The starting design was a 76-residue minibinder with three helices and one strand, set against a UDP-glycosyltransferase domain-containing protein from a flowering plant (Mesangiospermae). All structures and binding effects described here were computed, not measured.

Target: MMMLAKLLHSHGFHITFVNTQYNHRRLLRSKALSSADGLPDFRFESIPDGLPPSDEDATQDIPSLCESIQNNALPPFVDLLRQLNEGSPPVSCVVSDGVMSFTLDAAKELSIPEVIFWTTSACGFMAYLHYKHLLERGLTPLKDESDLTNGYLDMAVEWIPGLKNMRLKDLPTFIRTTDPDDILLNYCNREAQRASMAKAVIMNTFDELEQPVLEAMAAMLPPIYTVGPLTLLSRRSPNSPLTSVRSNLWKEESGLVNEVLLL

Starting binder: SREELREDAAEIFRENDSLDSSERFRLANALAGLDSGGFGPIVYLSIRSPEEMLEFARSLRELARELFREYLEEEQ

The predicted pose of the binder on its target:
């Protein structure tokens, strides 16, 4: 999201970058905000995630975070949007991570258009869109933990449009649960289904990398815009005062980011 | 620079050409993950319309297509 924000800003968009208070504190600690301080058209705001304050800089429990976001994040986000919309300039568009679908409810309440930035690959997103079908076929949850190691995950899922030569083990790993009430499995399934509420979907990919799945997705979703790879295309604006701001400020454990995208 | 952009693009495109479908999926996830915020609310405010933002997004897609065409011409 930060690379996209910086790229939009360099092209004349006013940005308010909203994070949870926990993630915002990590941003401040890393000194990544020092170059953005005092910019009138690139601002940072935060909302509570509803979890108890942490006395340590340890990673958050992701299932607890997802559950708290679902229950608690909408009212403070509506309040923030209302405040920002009373200011100058007013809010003209929300661009949200696809797994923060409460933002769609807030944007609808305030009649603000929303675009979803889906932060997985197109293949990963197609897999999330089919979690419901995996459940209906009885492929997830797993029957027991032996399915993690007995070759069960080698099963082909080529029936998912655009996923030729793909297996269960190649899908985001939230399907690797034995609990039908698994918070992450159900969260990711719900969040993917809500993407249809957006005005458009932006994806950090390029057509030649994922064309078969992108073509299949075009019939399933609002208009899709491939803007990637942002690591490459974000460098077209070297004069941005934000070039020193790190693109992924809580990525001190890049393995966590990969686990979420691959899980 | 535009020349550095082209060189870096060619490296990504060359890697993509050598990959099978499963390997391309892993590359796509790795590239997408570099701008992931994980589980956190991420919201932009813009003084421009969503249509202007989406037109800019379209321009990025066209830039990537142009870089790919240049790669193909150089590989001849």

The binder's strand ran between target strands, making backbone hydrogen bonds to Val18, His14 and Ser92. Just before it, binder Phe39 sat among the target's Leu65, Cys66, Val99 and Tyr187, while binder Asp35 hydrogen-bonded to the backbone of the target's N-terminus. The helices covered largely hydrophobic surface, including the target's Phe206, Leu209, Tyr225 and Leu232. Each mutant was made from the incumbent, meaning the best design up to that point.

## Mutant 1: S36N

With the starting design as the baseline, S36N lowered predicted affinity and was dropped. The binder's loop residue Ser36 had grazed the target's Met1, Thr119, Trp250 and Val257, whereas Asn36 brushed only Leu261. Binder Phe39 also lost target Ile62, so the larger amide may have disturbed the loop.

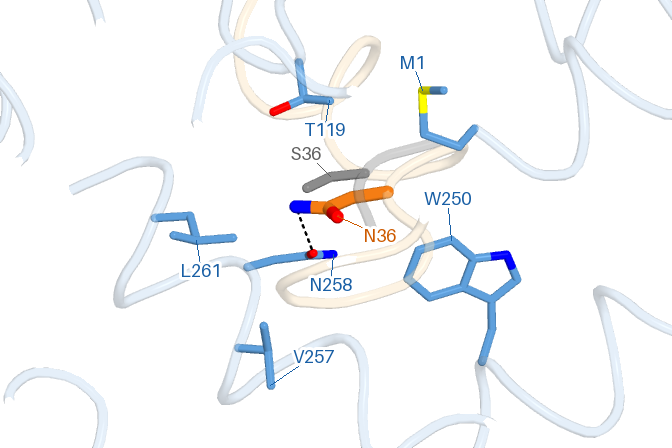
S36N near the target's Met1, Thr119, Trp250 and Leu261, with the old side chain gray, the new one orange and target residues blue. The close-ups each come from a single predicted structure, whose polar contacts are dashed; the text follows the consensus of the predictions, so the two can differ.

## Mutant 2: I47D

The next edit was I47D, and the computed outcome was an improvement in binding. Binder Ile47, in the loop after the strand, had rested against the target's His14 and Pro89. Asp47 kept both and added a hydrogen bond to His14, which a hydrocarbon side chain cannot make and which plausibly explains the gain. This became the incumbent.

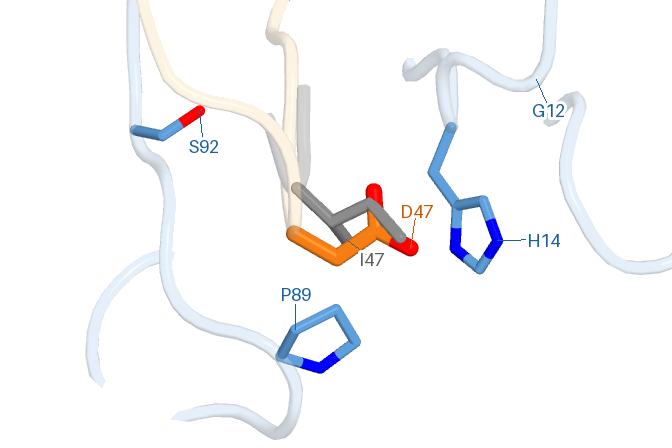
I47D with the target's Gly12, His14, Pro89 and Ser92.

## Mutant 3: P50R+L67T

Given P50R+L67T, the mutant was expected to fall far short of the incumbent in binding. Binder Pro50, at the start of helix 3, had fitted against the target's Cys93, Pro113 and Lys199, while Leu67 skimmed target Leu232 and Leu233. The mutant could not be placed reliably, so its contacts are unknown. A long, positive arginine beside that lysine is one possible cause.

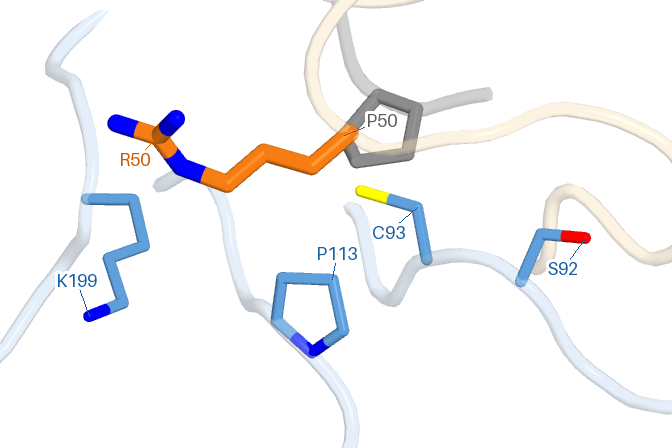
P50R with the target's Ser92, Cys93, Pro113 and Lys199.

## Mutant 4: N16Y+A64D

The binder bearing N16Y+A64D was predicted to engage the target much less tightly than the incumbent. In helix 1, Tyr16 pressed on target Leu209, which Asn16 had only grazed. In helix 3, Asp64 put a charge beside target Phe206, and binder Ile12 lost that ring. The binder's Asp8 also lost its salt bridge to target Arg235. Either added bulk or an ill-placed carboxylate could have been responsible.

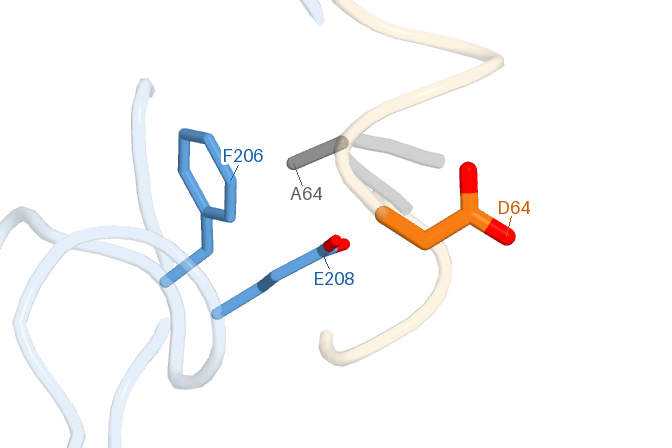
A64D near the target's Phe206 and Glu208, with the old binder laid onto the new pose.

## Mutant 5: V43I+Y44I

Carrying V43I+Y44I, the binder attached more firmly in the model. Both strand positions kept their backbone hydrogen bonds. Ile43 retained valine's contacts with the target's Met1, Ile15 and Phe17 and also reached Leu4 and Ala5. Ile44 gave up tyrosine's packing against target Thr16 and Val94 but gained Phe77 and Leu81. Isoleucine favors strands and probably suited these greasy pockets, though neither edit can be credited alone. Both were carried forward.

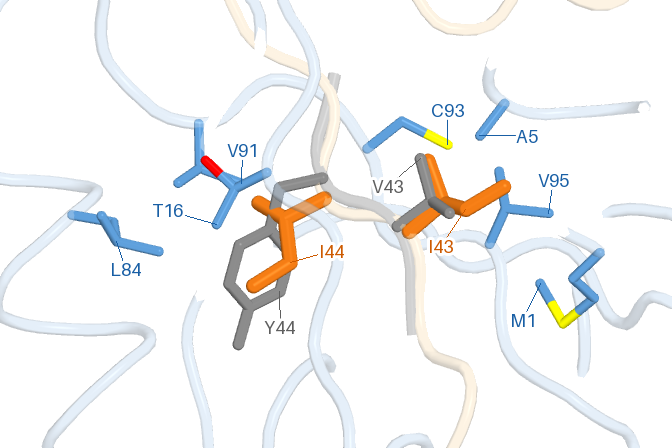
V43I+Y44I among the target's Met1, Ala5, Thr16, Leu84, Val91, Cys93 and Val95.

## Mutant 6: F39E+M53L

Relative to the incumbent, F39E+M53L lowered predicted affinity. Binder Phe39 had occupied a pocket including the target's Leu65, Cys66, Ile69, Val99 and Tyr187. Glu39 left it for Met2 and Phe17, as might be expected of a charge that is costly to bury, and binder Asp35 lost part of its hold on the target's N-terminus. In helix 3, Leu53 kept target Val115 but traded Phe13 and Ile202 for Leu8, and may have contributed too.

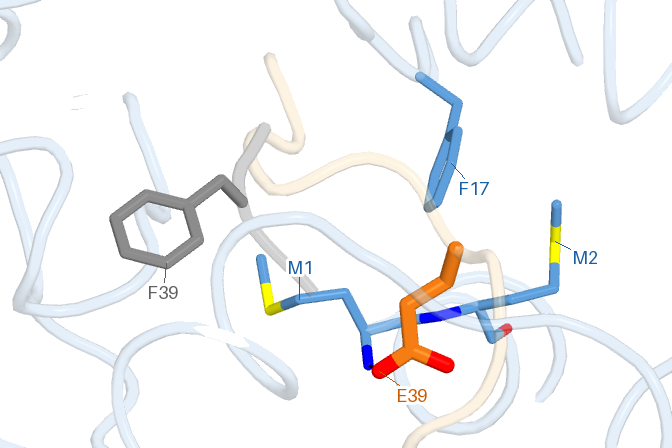
F39E near the target's Met1, Met2 and Phe17, with the old binder laid onto the new pose.

## Mutant 7: E52P

With E52P, the computed result was a steep decline in binding. Pro52 made fuller contact with target Phe13 than Glu52 had, but binder Arg48 lost target Gly12 and binder Leu60 lost target Leu7. Proline restricts the backbone and lacks an amide hydrogen, so it may have distorted the start of helix 3.

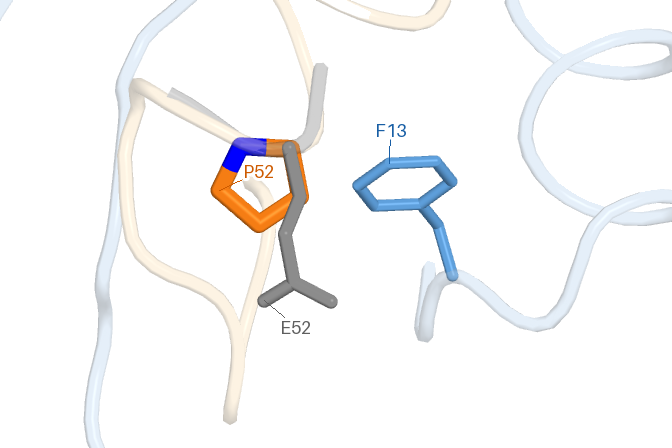
E52P beside the target's Phe13.

## Mutant 8: A9M+L45M

Given A9M+L45M, the mutant was expected to roughly equal the incumbent, which stayed. In helix 1, Met9 added target Pro229 to alanine's contact with Leu232. On the strand, Met45 kept leucine's backbone bonds and its contacts with target Phe13 and Cys93, but lost Val95. These hydrophobic swaps may have been individually neutral or may have cancelled out.

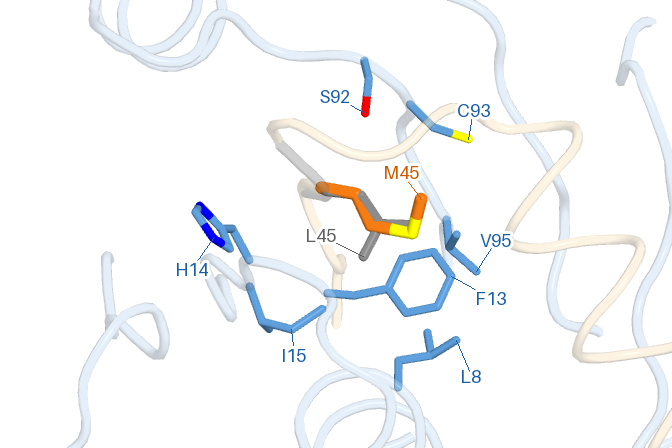
L45M among the target's Leu8, Phe13, Ile15, Cys93 and Val95.

## Mutant 9: N16A+F68Y

The binder bearing N16A+F68Y was modelled as engaging the target more tightly, and became the incumbent. Ala16 lay lightly against the target's Phe206 and Leu209, where Asn16 had skimmed Glu208 and Leu209. In helix 3, Tyr68 rested on target Glu208 just as Phe68 had. Binder Arg24 gained a hydrogen bond to that glutamate's backbone, while binder Ser22 lost one to target Asp170. The contacts do not clearly explain the gain, though alanine's preference for helices may have helped.

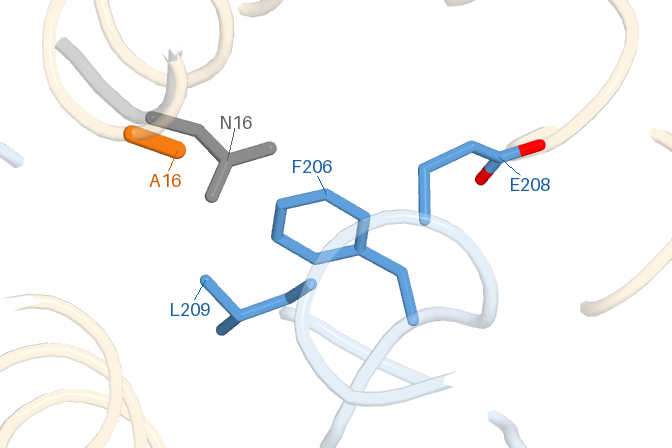
N16A near the target's Phe206, Glu208 and Leu209.

## Mutant 10: L27A+I44D

Carrying L27A+I44D, the binder was predicted to attach far less firmly, and its pose shifted. Ala27 in helix 2 gave up only a marginal contact with target Val245. Asp44, however, lost all of isoleucine's hydrophobic partners, and its backbone paired with the target's Ser92 and Cys93 instead of Thr16. A charge facing that nonpolar pocket seems the likelier cause.

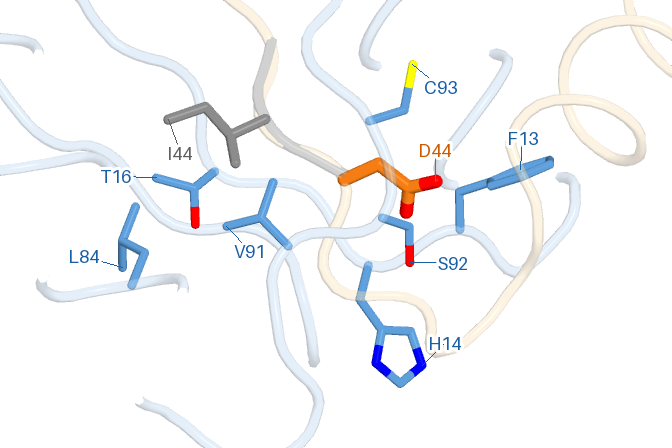
I44D with the target's His14, Thr16, Leu84, Val91, Ser92 and Cys93.

## Mutant 11: R26A+A28K

Against the incumbent, R26A+A28K sharply lowered computed affinity. In helix 2, Arg26 had only brushed target Leu249, whereas Ala28 had nestled against target Leu209 and Glu210. Neither replacement held a consistent contact, and binder Ala32 lost target Thr120. Lysine may have been too long for this close-fitting face, although losing the arginine could also have mattered.

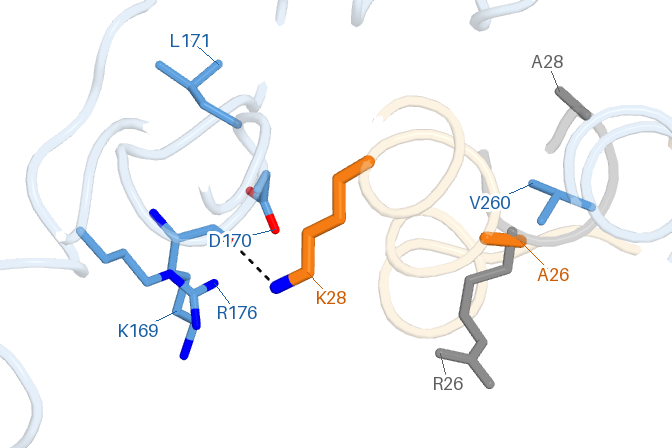
R26A+A28K with the target's Lys169, Asp170, Leu171, Arg176 and Val260, the old binder laid onto the new pose.

## Mutant 12: G33S+R48S

The edits G33S+R48S produced essentially no change in predicted binding and were not kept. Ser33 in helix 2, like the glycine, made only glancing contact around target Thr119. In the loop, Ser48 lost arginine's hydrogen bond to the backbone of target His11 but kept its contacts with Phe13 and Ser92. Binder Asp47 gained a backbone bond to target Pro90, perhaps compensating.

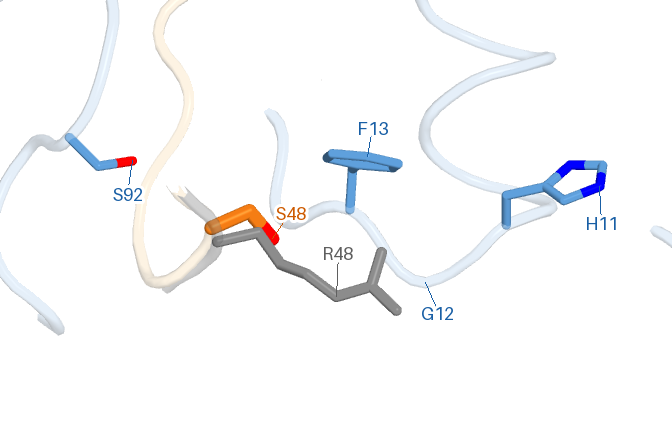
R48S with the target's His11, Gly12, Phe13 and Ser92.

## Mutant 13: I44Y+Y68F

Given I44Y+Y68F, which restored two starting residues, the mutant was expected to bind less well than the incumbent. Tyr44 kept isoleucine's partners and added the target's Thr16, Leu80 and Val94, but binder Ile43 lost target Leu4. Phe68 still lay on target Glu208. The wider contact brought no net benefit, perhaps because the ring crowded the strand, but the two reversions cannot be separated.

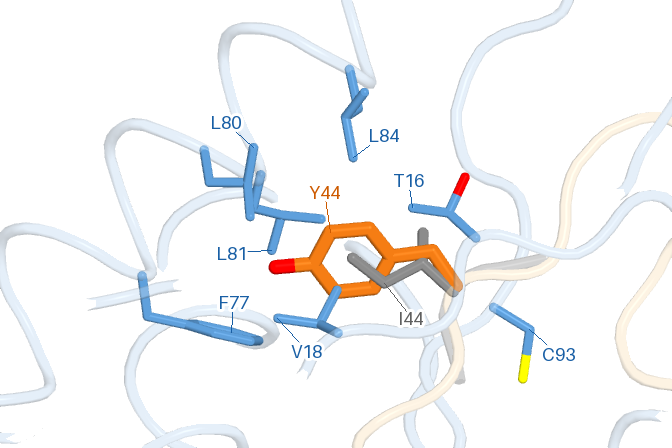
I44Y among the target's Thr16, Val18, Phe77, Leu80, Leu81 and Leu84.

## Mutant 14: L31F

The binder bearing L31F was predicted to engage the target about as tightly as the incumbent, which remained. Phe31 in helix 2 preserved leucine's backbone bond to target Asn204 and its contacts with Pro229 and Val245, and added Thr231. The site apparently had room for a ring without rewarding it.

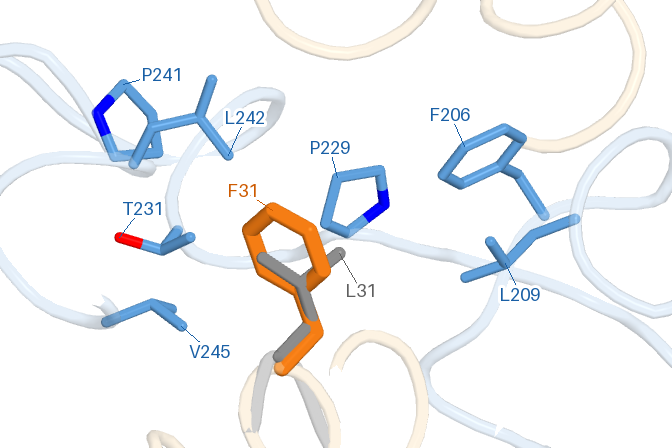
L31F among the target's Phe206, Leu209, Pro229, Thr231 and Val245.

## Mutant 15: F13L+G38A

Carrying F13L+G38A, the binder attached less firmly in the model. Leu13 in helix 1 still met target Phe206, but binder Ala9 and Ile12 lost target Leu232. In the loop, Ala38 pressed against the target's Asn23 and Trp250, where glycine had only skimmed Asn23 and Asp97. Losing either the aromatic ring or glycine's backbone freedom might explain the decline.

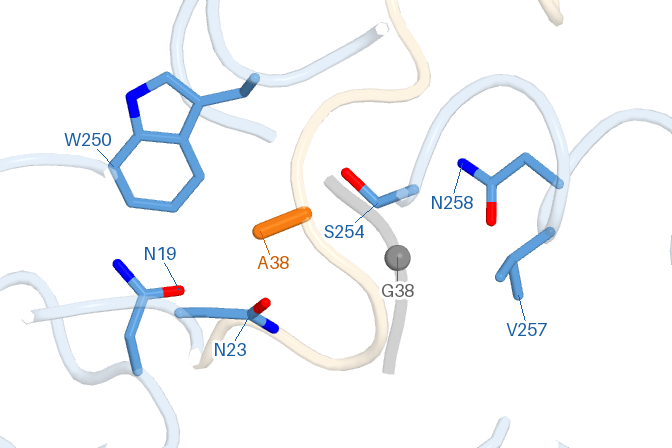
G38A near the target's Asn19, Asn23, Trp250 and Val257.

## Mutant 16: L5Y+F13M

With the incumbent as the baseline, L5Y+F13M greatly lowered predicted affinity. Tyr5 added target Leu233 to leucine's contact with Leu232, and Met13 stayed on target Phe206. As in the previous mutant, which also replaced binder Phe13, Ala9 lost target Leu232 and Leu31 lost its backbone bond to target Asn204. That hints that the ring helped seat the helices, though it was never changed alone.

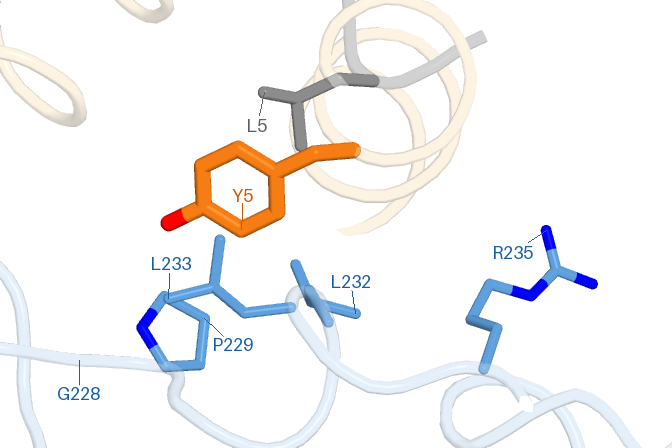
L5Y near the target's Pro229, Leu232, Leu233 and Arg235.

## Mutant 17: F25Q

The edit F25Q left computed binding about unchanged and was not adopted. Gln25 in helix 2 lay against the target's Cys123 and Met166 as phenylalanine had, and binder Ser22 regained its hydrogen bond to target Asp170. This patch did not appear to require an aromatic side chain.

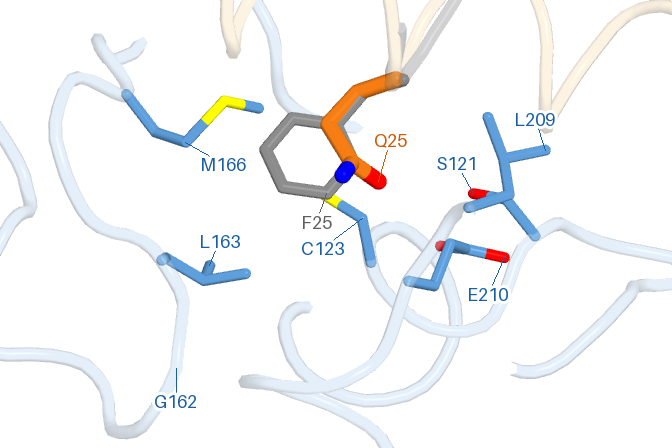
F25Q with the target's Ser121, Cys123, Met166 and Leu209.

## The resulting design

The best design overall was mutant 9, carrying N16A+V43I+Y44I+I47D+F68Y relative to the start. It was predicted to bind far better than the starting design, with a confidently modelled interface.

Final binder: SREELREDAAEIFREADSLDSSERFRLANALAGLDSGGFGPIIILSDRSPEEMLEFARSLRELARELYREYLEEEQ

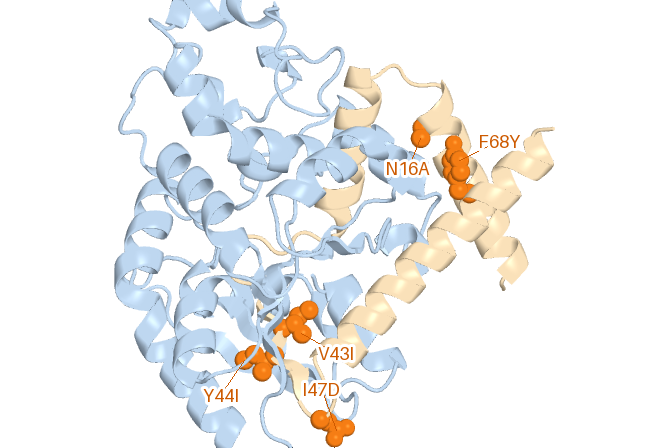
The whole final complex, with the target pale blue, the binder pale orange and side chains that differ from the start as orange spheres.

The predictions favored a binder strand, residues 42 to 46, paired by its backbone with the target's strands and presenting aliphatic side chains. The preferred combination had Ile43 facing the target's Leu4, Ile15 and Phe17, and Ile44 facing Phe77, Leu81 and Leu84. Aspartate was favored at binder position 47 beside target His14, although that hydrogen bond did not persist in the final model.

Around the strand, the favored design kept binder Phe39 in its hydrophobic pocket, Asp35 at the target's N-terminus, Pro50 against target Pro113 and Phe13 on target Phe206. It had small residues at binder positions 16 and 28 and tyrosine at 68, though these preferences came from paired edits. Binder positions 25 and 31 tolerated glutamine and phenylalanine, respectively.

The clearest things to avoid, by prediction, were proline at binder position 52 and asparagine at 36. Pairs that introduced a charge at positions 28, 39, 44, 50 or 64, or replaced binder Phe13, also fared badly. Extra contact alone was a poor guide: the models favored side chains that suited their pocket and left the neighboring anchors in place.